A minibinder for an actinomycete PPM-type phosphatase domain

The starting design was a 71-residue helical minibinder, set against a PPM-type phosphatase domain-containing protein from Actinomycetes. No affinities or structures were measured: every pose and every statement about binding here is a computed prediction.

Target sequence: MRPATRSATASHIGLVYDHNEDCAYTGRRLFAIADGVGGEAAGEVASALAIEAVRAADTRTPRLDALVADASRRLAAAVDAEPAHAGMATTLTVLAPERDAVRLAHLGDSRAYRLRDAELTQLTRDDTFVQQLVESGHLAAADIPRHPHRSVVTRVLDGRPVPAWHARLPATPGDRYLLCSDGLSDAASADDIADVLRDEPSPRRAADRLIELALAGGGPDNVTVVVVDLEPVRRWPWHR

Starting design: MKKYKDLTPEEKKEFEKTKKEIKKLFKGEGFFEVFRSRRFWQVLSNNEELIDLYTEAFKSYKEKNPEDFDQ

Backbone model:
């Protein structure tokens, strides 16, 4: 048995671009965000295909490894059918609440956060080149914002087999999760994001205010958020 | 992080291709669109020897092309 959820999604094209290449999903058991990358190579097609794989996997027993493999196959097939899509790619971050845990699958520089006891924690690691430089000792974390390759994403769905990061983390009723594209995290500080999530008990209001926060930070990119609250489970005799 | 000896034959081919591209930076060749493929960065990021090489090559490139980093 898994906890009941409340959720909301908000997305905005931002203030710079004329296309929104982000896609999001909220379903019974799965929540996801995909941020299309590749510019001229149809990032919006890539993000939509990844989200269709999430939708198809939203069954009684979601299998996140099979989901990621299916998303990769859909992208590869789309490139085979239309060579102009060669080079298209997307991030993918999937959250799957379970009874006493959440499961995550992650590729890219979108993010998952958890708010618990008023403390915001980033759950995912950014799959960026600069993150790897920091971990290998070639860059100080404080120098990331000024690095000329700070926007380079190193692990994405692009039709090739790629291992996603997977986790299963303890969860309790009252936990709040945020999935977001980098349009939020690049435009707003973690402290400001945490303040919105603490101040807004409604997932809908929180999602809308996070979009406003990103636009106030200049709206430099497409911005998409999914807010998910874990609620106490209502027991009923015919449910498992 | 992988070491060369642990790579599959296909991965070794990609390693050598990526290494060749990184070495172009020592010749003053820049990060034009042809050298910014996503696969290049994926291979580079997964290999410590390539990261070390990139770090030295990028330093060399920056010394030869300071105007490319003028803000």
């Amino acid at each position: 048995m898994r906890p009941a959820t409340r959720s909301a999604t908000a997305s905005h094209i931002g203030l710079v671009y004329d296309h929104n290449e982000d896609c999001a999903y909220t379903g019974r058991r799965l929540f996801a965000i995909a941020d299309g990358v590749g510019g001229e190579a149809a990032g919006e097609v890539a993000s939509a295909l990844a989200i269709e794989a999430v939708r198809a996997a939203d069954t009684r027993t979601p299998r996140l490894d099979a989901l990621v493999a299916d998303a990769s196959r859909r992208l590869a097939a789309a490139v085979d059918a239309e060579p102009a899509h060669a080079g298209m790619a997307t991030t993918l971050t999937v959250l799957a609440p379970e009874r006493d845990a959440v499961r995550l699958a992650h590729l890219g520089d979108s993010r998952a956060y958890r708010l618990r006891d008023a403390e915001l924690t980033q759950l995912t690691r950014d799959d960026t080149f600069v993150q790897q430089l920091v971990e290998s000792g070639h860059l100080a974390a404080a120098d990331i914002p000024r690095h000329p390759h700070r926007s380079v994403v190193t692990r994405v769905l692009d039709g090739r087999p790629v291992p996603a990061w997977h986790a299963r983390l303890p969860a309790t009723p009252g936990d709040r999760y945020l999935l977001c594209s980098d349009g939020l995290s690049d435009a707003a500080s973690a402290d400001d994001i945490a303040d919105v999530l603490r101040d807004e008990p409604s997932p809908r209001r929180a999602a809308d205010r996070l979009i406003e926060l990103a636009l106030a930070g200049g709206g430099p990119d497409n911005v998409t958020v999914v807010v998910v609250d874990l609620e106490p489970v209502r027991r009923w005799p015919w449910h498992r | 992080m992988k070491k060369y000896k642990d790579l599959t034959p296909e991965e070794k081919k990609e390693f050598e291709k990526t290494k060749k591209e990184i070495k172009k930076l020592f010749k003053g060749e820049g990060f034009f669109e042809v050298f910014r493929s996503r696969r290049f960065w994926q291979v580079l990021s997964n290999n410590e020897e390539l990261i070390d090489l990139y770090t030295e090559a990028f330093k060399s490139y920056k010394e030869k092309n300071p105007e490319d980093f003028d803000q």

The binder sat on the target mainly through its second and third helices. From helix 2, W41 lay against target F129, H149 and V152, L44 against F129, and S45 against Q132 and T154. Binder Q42 also touched T154, R38 reached V156, and R39 sat near the like charge of target R160. From helix 3, Y54 rested on target F129 and H149 and hydrogen-bonded to the latter, while F58 covered P148 and H149. Binder I51, D52 and T55 gathered around target H138, with D52 forming a hydrogen bond. In the loops, M1 met target Q132 and F31 met target H149.

Each step edited the best design so far and was judged against it. All edits are to the binder.

Step 1. M1R, F31I, I51M and Y54D made the design far less likely to bind, by the model. No reliable pose remained, so only the old contacts can be read: M1 on target Q132, F31 and Y54 on H149, and I51 on H138. Y54D is a plausible cause, since it put a short, charged side chain where a ring had lain against target F129 and H149, but any of the four could have contributed. The edits were dropped.

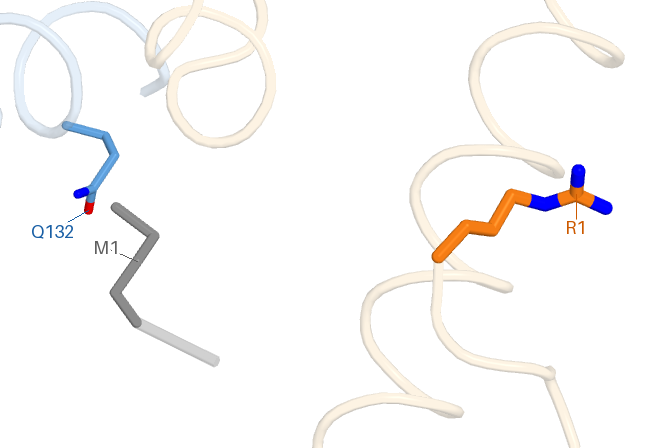
Binder edit M1R beside target Q132, overlaid on the earlier pose, with the old side chain gray, the new one orange and target residues blue. Throughout, dashed lines are the polar contacts of just the one model drawn; the text counts only contacts that most of the models share.

Step 2. With E14M, L44N, D52V and F58R, the model rated binding much less likely and could not place the binder with confidence. E14 had no lasting contact with the target, but the other three did. Asparagine brought a polar group to the leucine's spot on target F129, valine could not keep the hydrogen bond to H138, and arginine replaced the ring on P148 and H149 with a flexible, charged chain. Their effects could not be separated, and the starting design stayed.

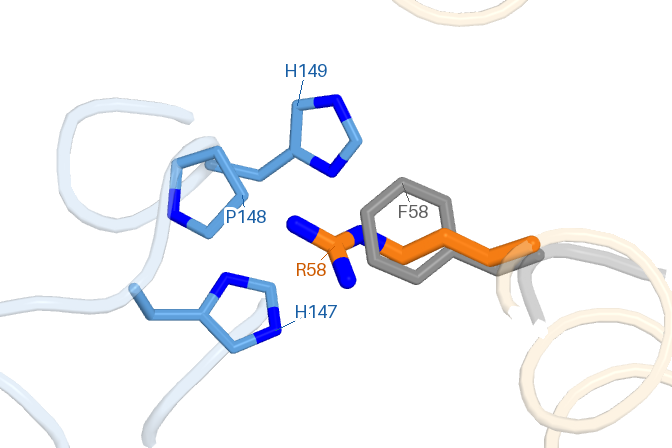
F58R, overlaid on the earlier pose, with target H147, P148 and H149.

Step 3. W41H and I51H also left the design far less likely to bind in the model, with no dependable pose. W41 had covered target F129, H149 and V152, and I51 had leaned on H138. Histidine is more polar than either original residue and may have suited these largely nonpolar contacts poorly. Neither edit was kept.

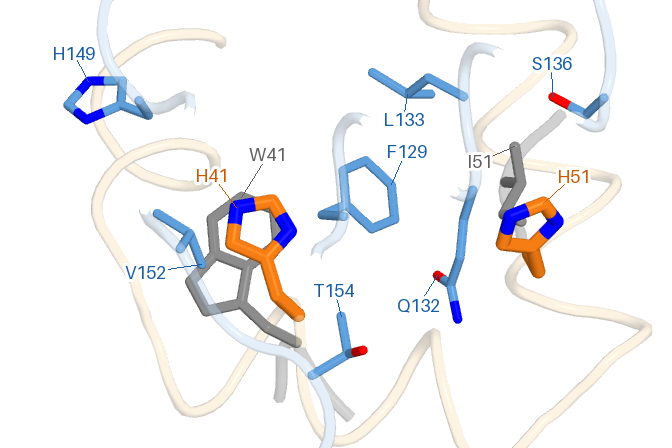
W41H and I51H among target F129, Q132, L133, S136, H149, V152 and T154.

Step 4. W41I and F58Y produced a design that was more likely to bind, by the model. The smaller I41 kept target V152 and reached T154, giving up F129 and H149. Y58 stayed on P148 and traded H149 for H147. Nearby, binder F31 and F32 came onto target P148, and F31 gained a backbone hydrogen bond to H149, although Q42 lost its packing on T154 and S45 its packing on Q132. A closer fit around the target's H147–H149 loop may explain the gain. Both edits were carried forward.

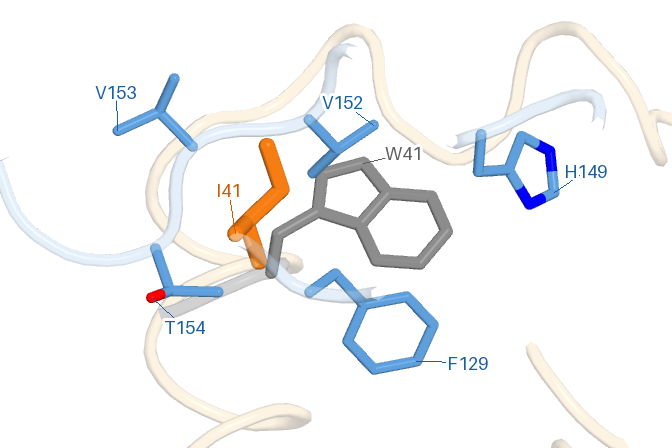
W41I with target F129, H149, V152, V153 and T154.

Step 5. After R38H and S45Q, the model judged the design less likely to bind. R38 had lain along target V156 and D158, whereas the shorter histidine only grazed D158. Q45 kept the serine's backbone hydrogen bond to target Q132 and its contact with T154. Binder Y58 left P148, and new contacts, including a salt bridge from binder K62 to target D143, did not make up the difference. The loss of arginine's reach, and perhaps of its charge near D158, is a reasonable explanation. The step 4 design stood.

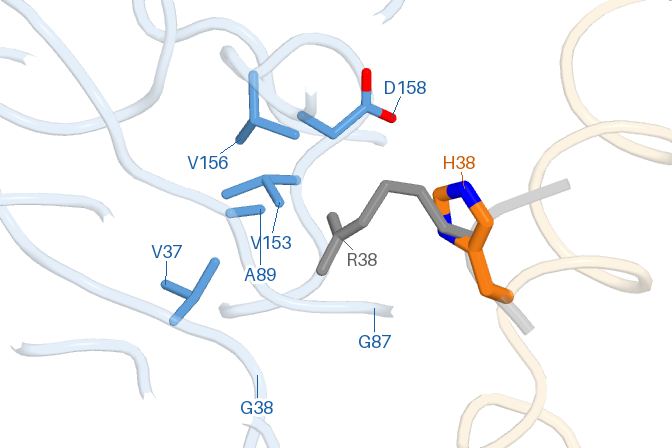
R38H near target V37, A89, V153, V156 and D158.

Step 6. M1Q and Y58N lowered the modelled likelihood of binding. M1 had only brushed target Q132, and Q1 made no lasting contact. The bigger change was at 58, where the tyrosine had rested on target H147 and P148 and asparagine scarcely reached H147. Binder S45 gained a hydrogen bond to Q132, but that probably could not replace the broad surface of a ring. Both edits were discarded.

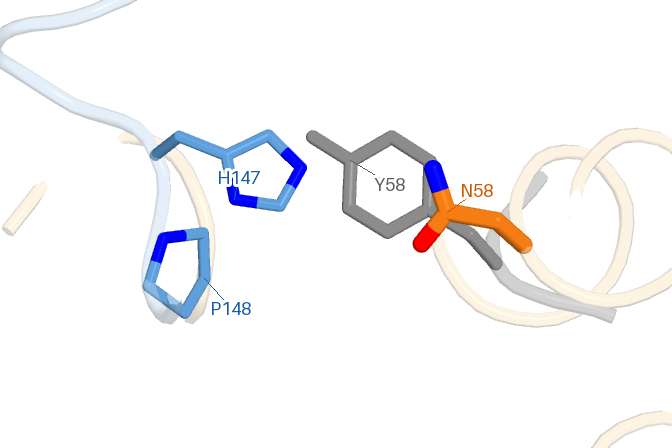
Y58N beside target H147 and P148.

Step 7. The pair S45Q and Y54T was far less likely to bind, by the model, and no convincing pose emerged. S45Q had kept its contacts in step 5, so suspicion falls mainly on Y54T. Threonine has a hydroxyl, but is probably too short to reproduce the tyrosine's hydrogen bond to target H149 or its cover of F129. The best design so far was unchanged.

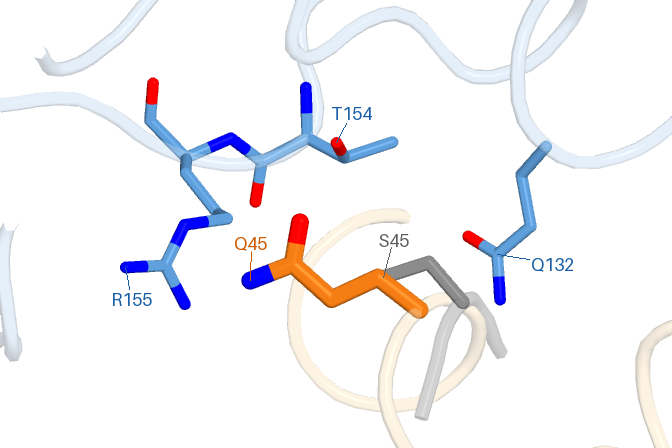
S45Q, overlaid on the earlier pose, with target Q132, T154 and R155.

Step 8. Binding became much less likely in the model with F31N and F35V, which gave no trustworthy pose. Both phenylalanines belonged to the binder loop before helix 2. F31 had lain on target P148 and H149, and F35 on F129, H149 and V152. Shrinking both, and making one polar, presumably stripped much of the nonpolar surface around H149. The two rings were retained.

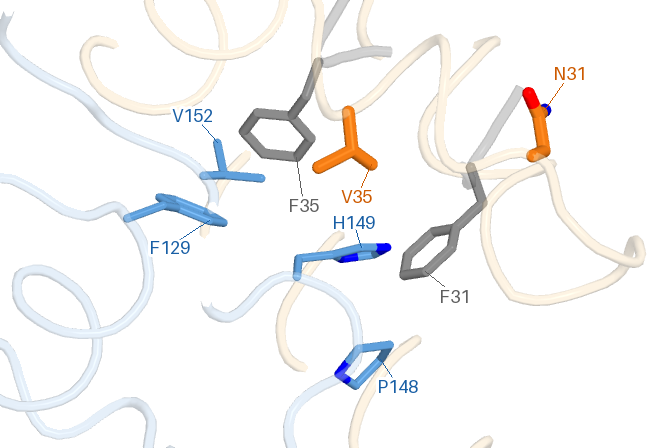
F35V and F31N with target F129, P148, H149 and V152.

Step 9. F35Y and Y54F made binding far less likely, by the model. Although the pair merely added a hydroxyl to one ring and removed it from another, the binder could no longer be placed reliably. Phenylalanine at 54 could not make the side-chain hydrogen bond to target H149, and the new hydroxyl at 35 may have been crowded or left unpaired near F129 and V152. Either could account for the result, and neither edit was adopted.

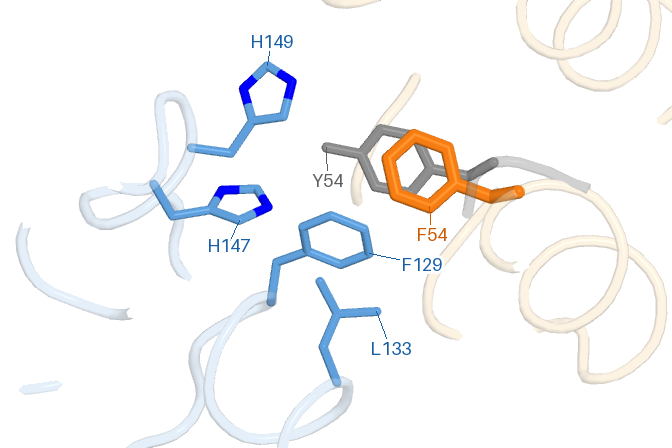
Y54F with target F129, L133, H147 and H149.

Step 10. With I41Y and S45A, the model found the design more likely to bind. I41 had touched target V152 and T154. Y41 spanned F129, H149 and V152, as the original tryptophan had, and added a hydrogen bond to H149. A45 settled against F129 and Q132 in place of the serine's backbone bond to Q132 and contact with T154. Binder R38 also gained V153 and T154, Q42 bonded to the T154 backbone, and R39 no longer sat close to target R160, while F35 lost F129 and V152. Tyrosine's combination of ring and hydroxyl seems well matched to this patch, though alanine may share the credit. This became the best design so far.

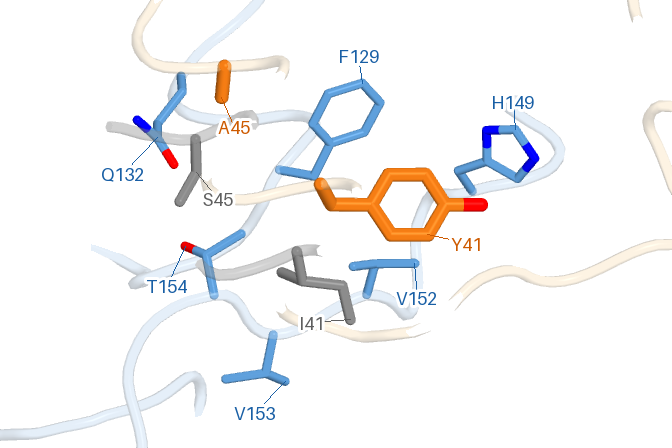
I41Y and S45A with target F129, Q132, H149, V152, V153 and T154.

Step 11. V34S and R38H left the design less likely to bind, according to the model. Position 34 had no lasting target contact in either form. H38 kept target V156 and gained a hydrogen bond to D158, but lost the arginine's contacts with V153 and T154. Binder R39 was again near target R160, and Y58 slipped off P148. Together with step 5, this suggests that arginine's long side chain served better than histidine, even with the new bond. The edits were set aside.

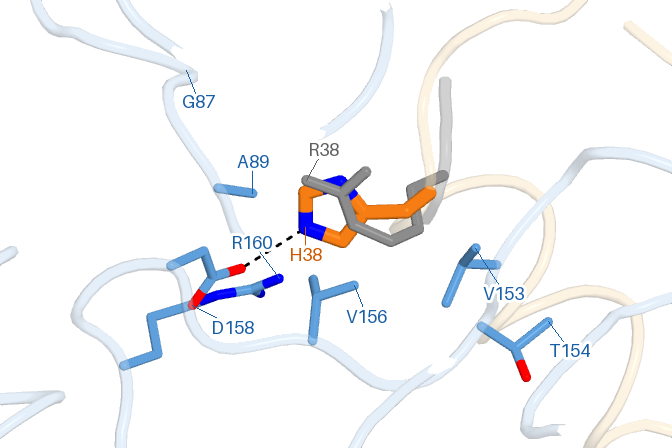
R38H near target A89, V153, T154, V156, D158 and R160.

Step 12. The model rated L44F and A45V far less likely to bind and gave no firm pose. L44 and A45 had both lain against target F129, with A45 also touching Q132. The replacements were still nonpolar but larger, so crowding is a plausible cause. Valine is also less favorable in a helix than alanine. The step 10 design remained in place.

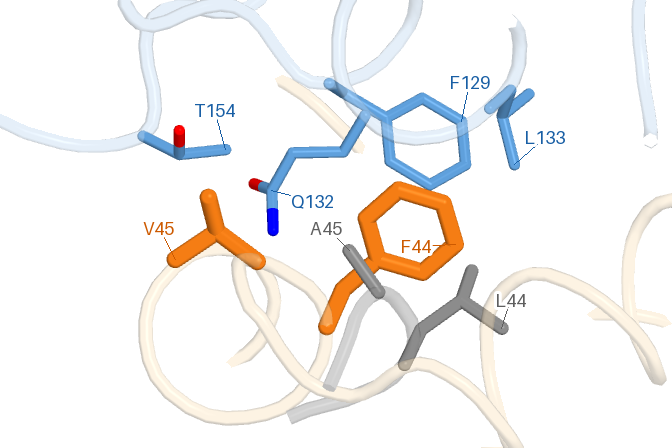
A45V and L44F, overlaid on the earlier pose, with target F129, Q132, L133 and T154.

Step 13. R38K, Y41M, D52E and Y54F sharply reduced the modelled likelihood of binding, leaving no reliable pose. Lysine and glutamate preserved charge but changed the shape of the side chains facing target V153, T154 and V156, and H138, respectively. The other two edits removed both tyrosine hydroxyls that had bonded to target H149. That double loss may have mattered most, in keeping with step 9, but no edit was isolated. All four were dropped.

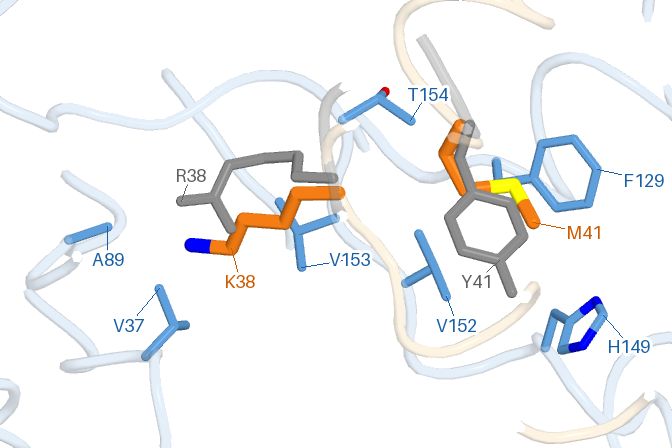
R38K and Y41M, overlaid on the earlier pose, with target V37, A89, F129, H149, V152, V153 and T154.

Step 14. F32G, E48V, I51A and T55S gave a design more likely to bind, by the model. A51 kept the isoleucine's contact with target H138, S55 exchanged the threonine's packing for a hydrogen bond to the H138 backbone, and V48 lightly touched H138 where glutamate had made no lasting contact. G32 gave up target P148 and just grazed H149. Elsewhere, binder M1 gained H138, Y54 gained L133 and Y58 gained D143, while Y58 and F69 left P148. Smaller side chains may have let helix 3 sit more snugly around H138. All four edits were carried forward.

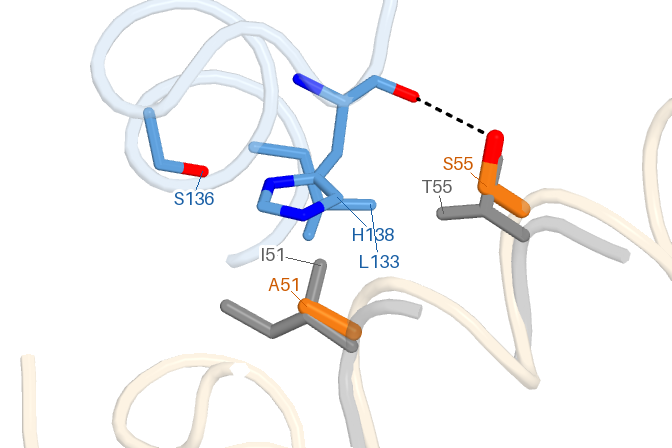
I51A and T55S beside target L133, S136 and H138.

Step 15. K3R and L44I made the design more likely to bind in the model. Neither lysine nor arginine at position 3 had a lasting target contact, and I44 rested on target F129 just as leucine had. The contacts do not explain the improvement. Both edits were kept.

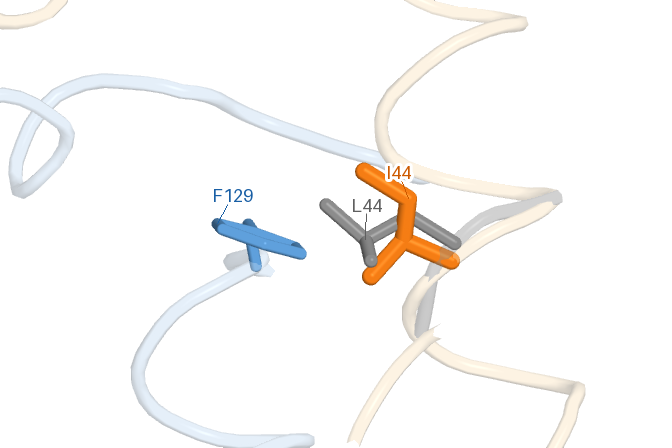
L44I beside target F129.

Step 16. With F31I and D68Q, the design was about as likely to bind as before, by the model. I31 stayed on target P148 but lost both the packing and the backbone hydrogen bond to H149. Q68 only brushed target R146, where D68 had made a backbone hydrogen bond. Binder L25 came onto H149, perhaps compensating, and Y61 left P148. Isoleucine thus appeared tolerable at 31 in this setting. The edits were not retained.

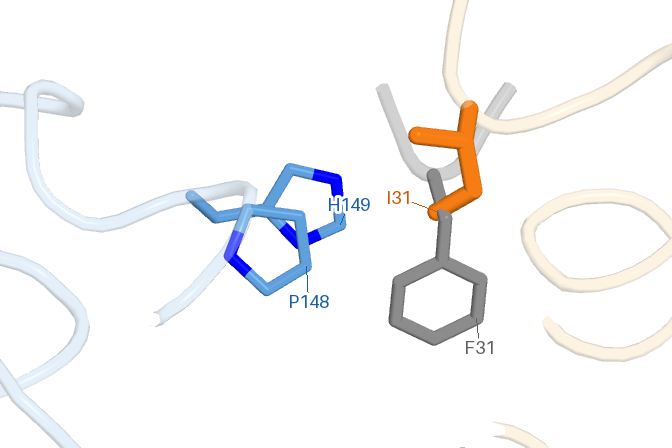
F31I beside target P148 and H149.

The best design overall came from step 15. It carried K3R, F32G, W41Y, L44I, S45A, E48V, I51A, T55S and F58Y relative to the start. By the model it was far more likely to bind than the starting design, and its interface was predicted with confidence.

Final design: MKRYKDLTPEEKKEFEKTKKEIKKLFKGEGFGEVFRSRRFYQVIANNVELADLYSEAYKSYKEKNPEDFDQ

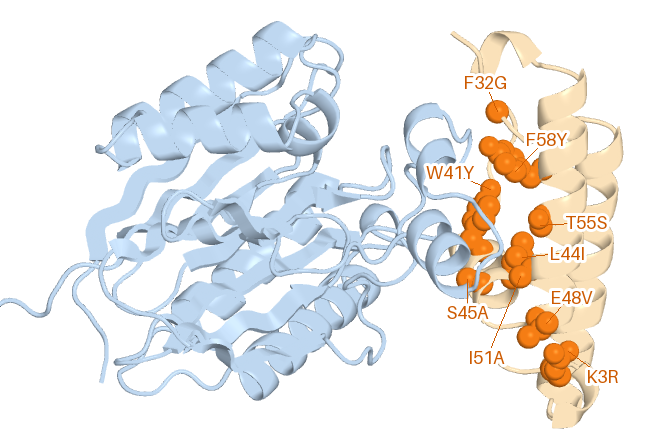
The whole final complex, with the target pale blue, the binder pale orange and the side chains that differ from the start shown as orange spheres.

Every step changed several residues, so preferences at single positions remain inferences. The predictions favor a core of two binder tyrosines, Y41 and Y54, each lying on target F129 and hydrogen-bonding to H149. Position 41 also accommodated tryptophan or isoleucine, but every variant that replaced Y54 lost its pose, even with phenylalanine. Beside this core, they favor an aliphatic residue at 44 and a small one at 45 against target F129, and arginine at 38 along V153, T154 and V156, with Q42 bonding to the T154 backbone.

Around target H138, the favored binder had small residues at 51 and 55 and hydrogen bonds from D52 and S55. A ring suited position 58, where tyrosine ended up against target L139, D143 and H147 and bonded to D143, alongside a salt bridge from binder K62. A nonpolar side chain at 31 covered target P148, and the binder's tail met R146. The predictions argue against replacing Y54, shortening R38 to histidine, enlarging 44 and 45 together, shrinking F31 and F35 together, or exchanging the ring at 58 for asparagine or arginine.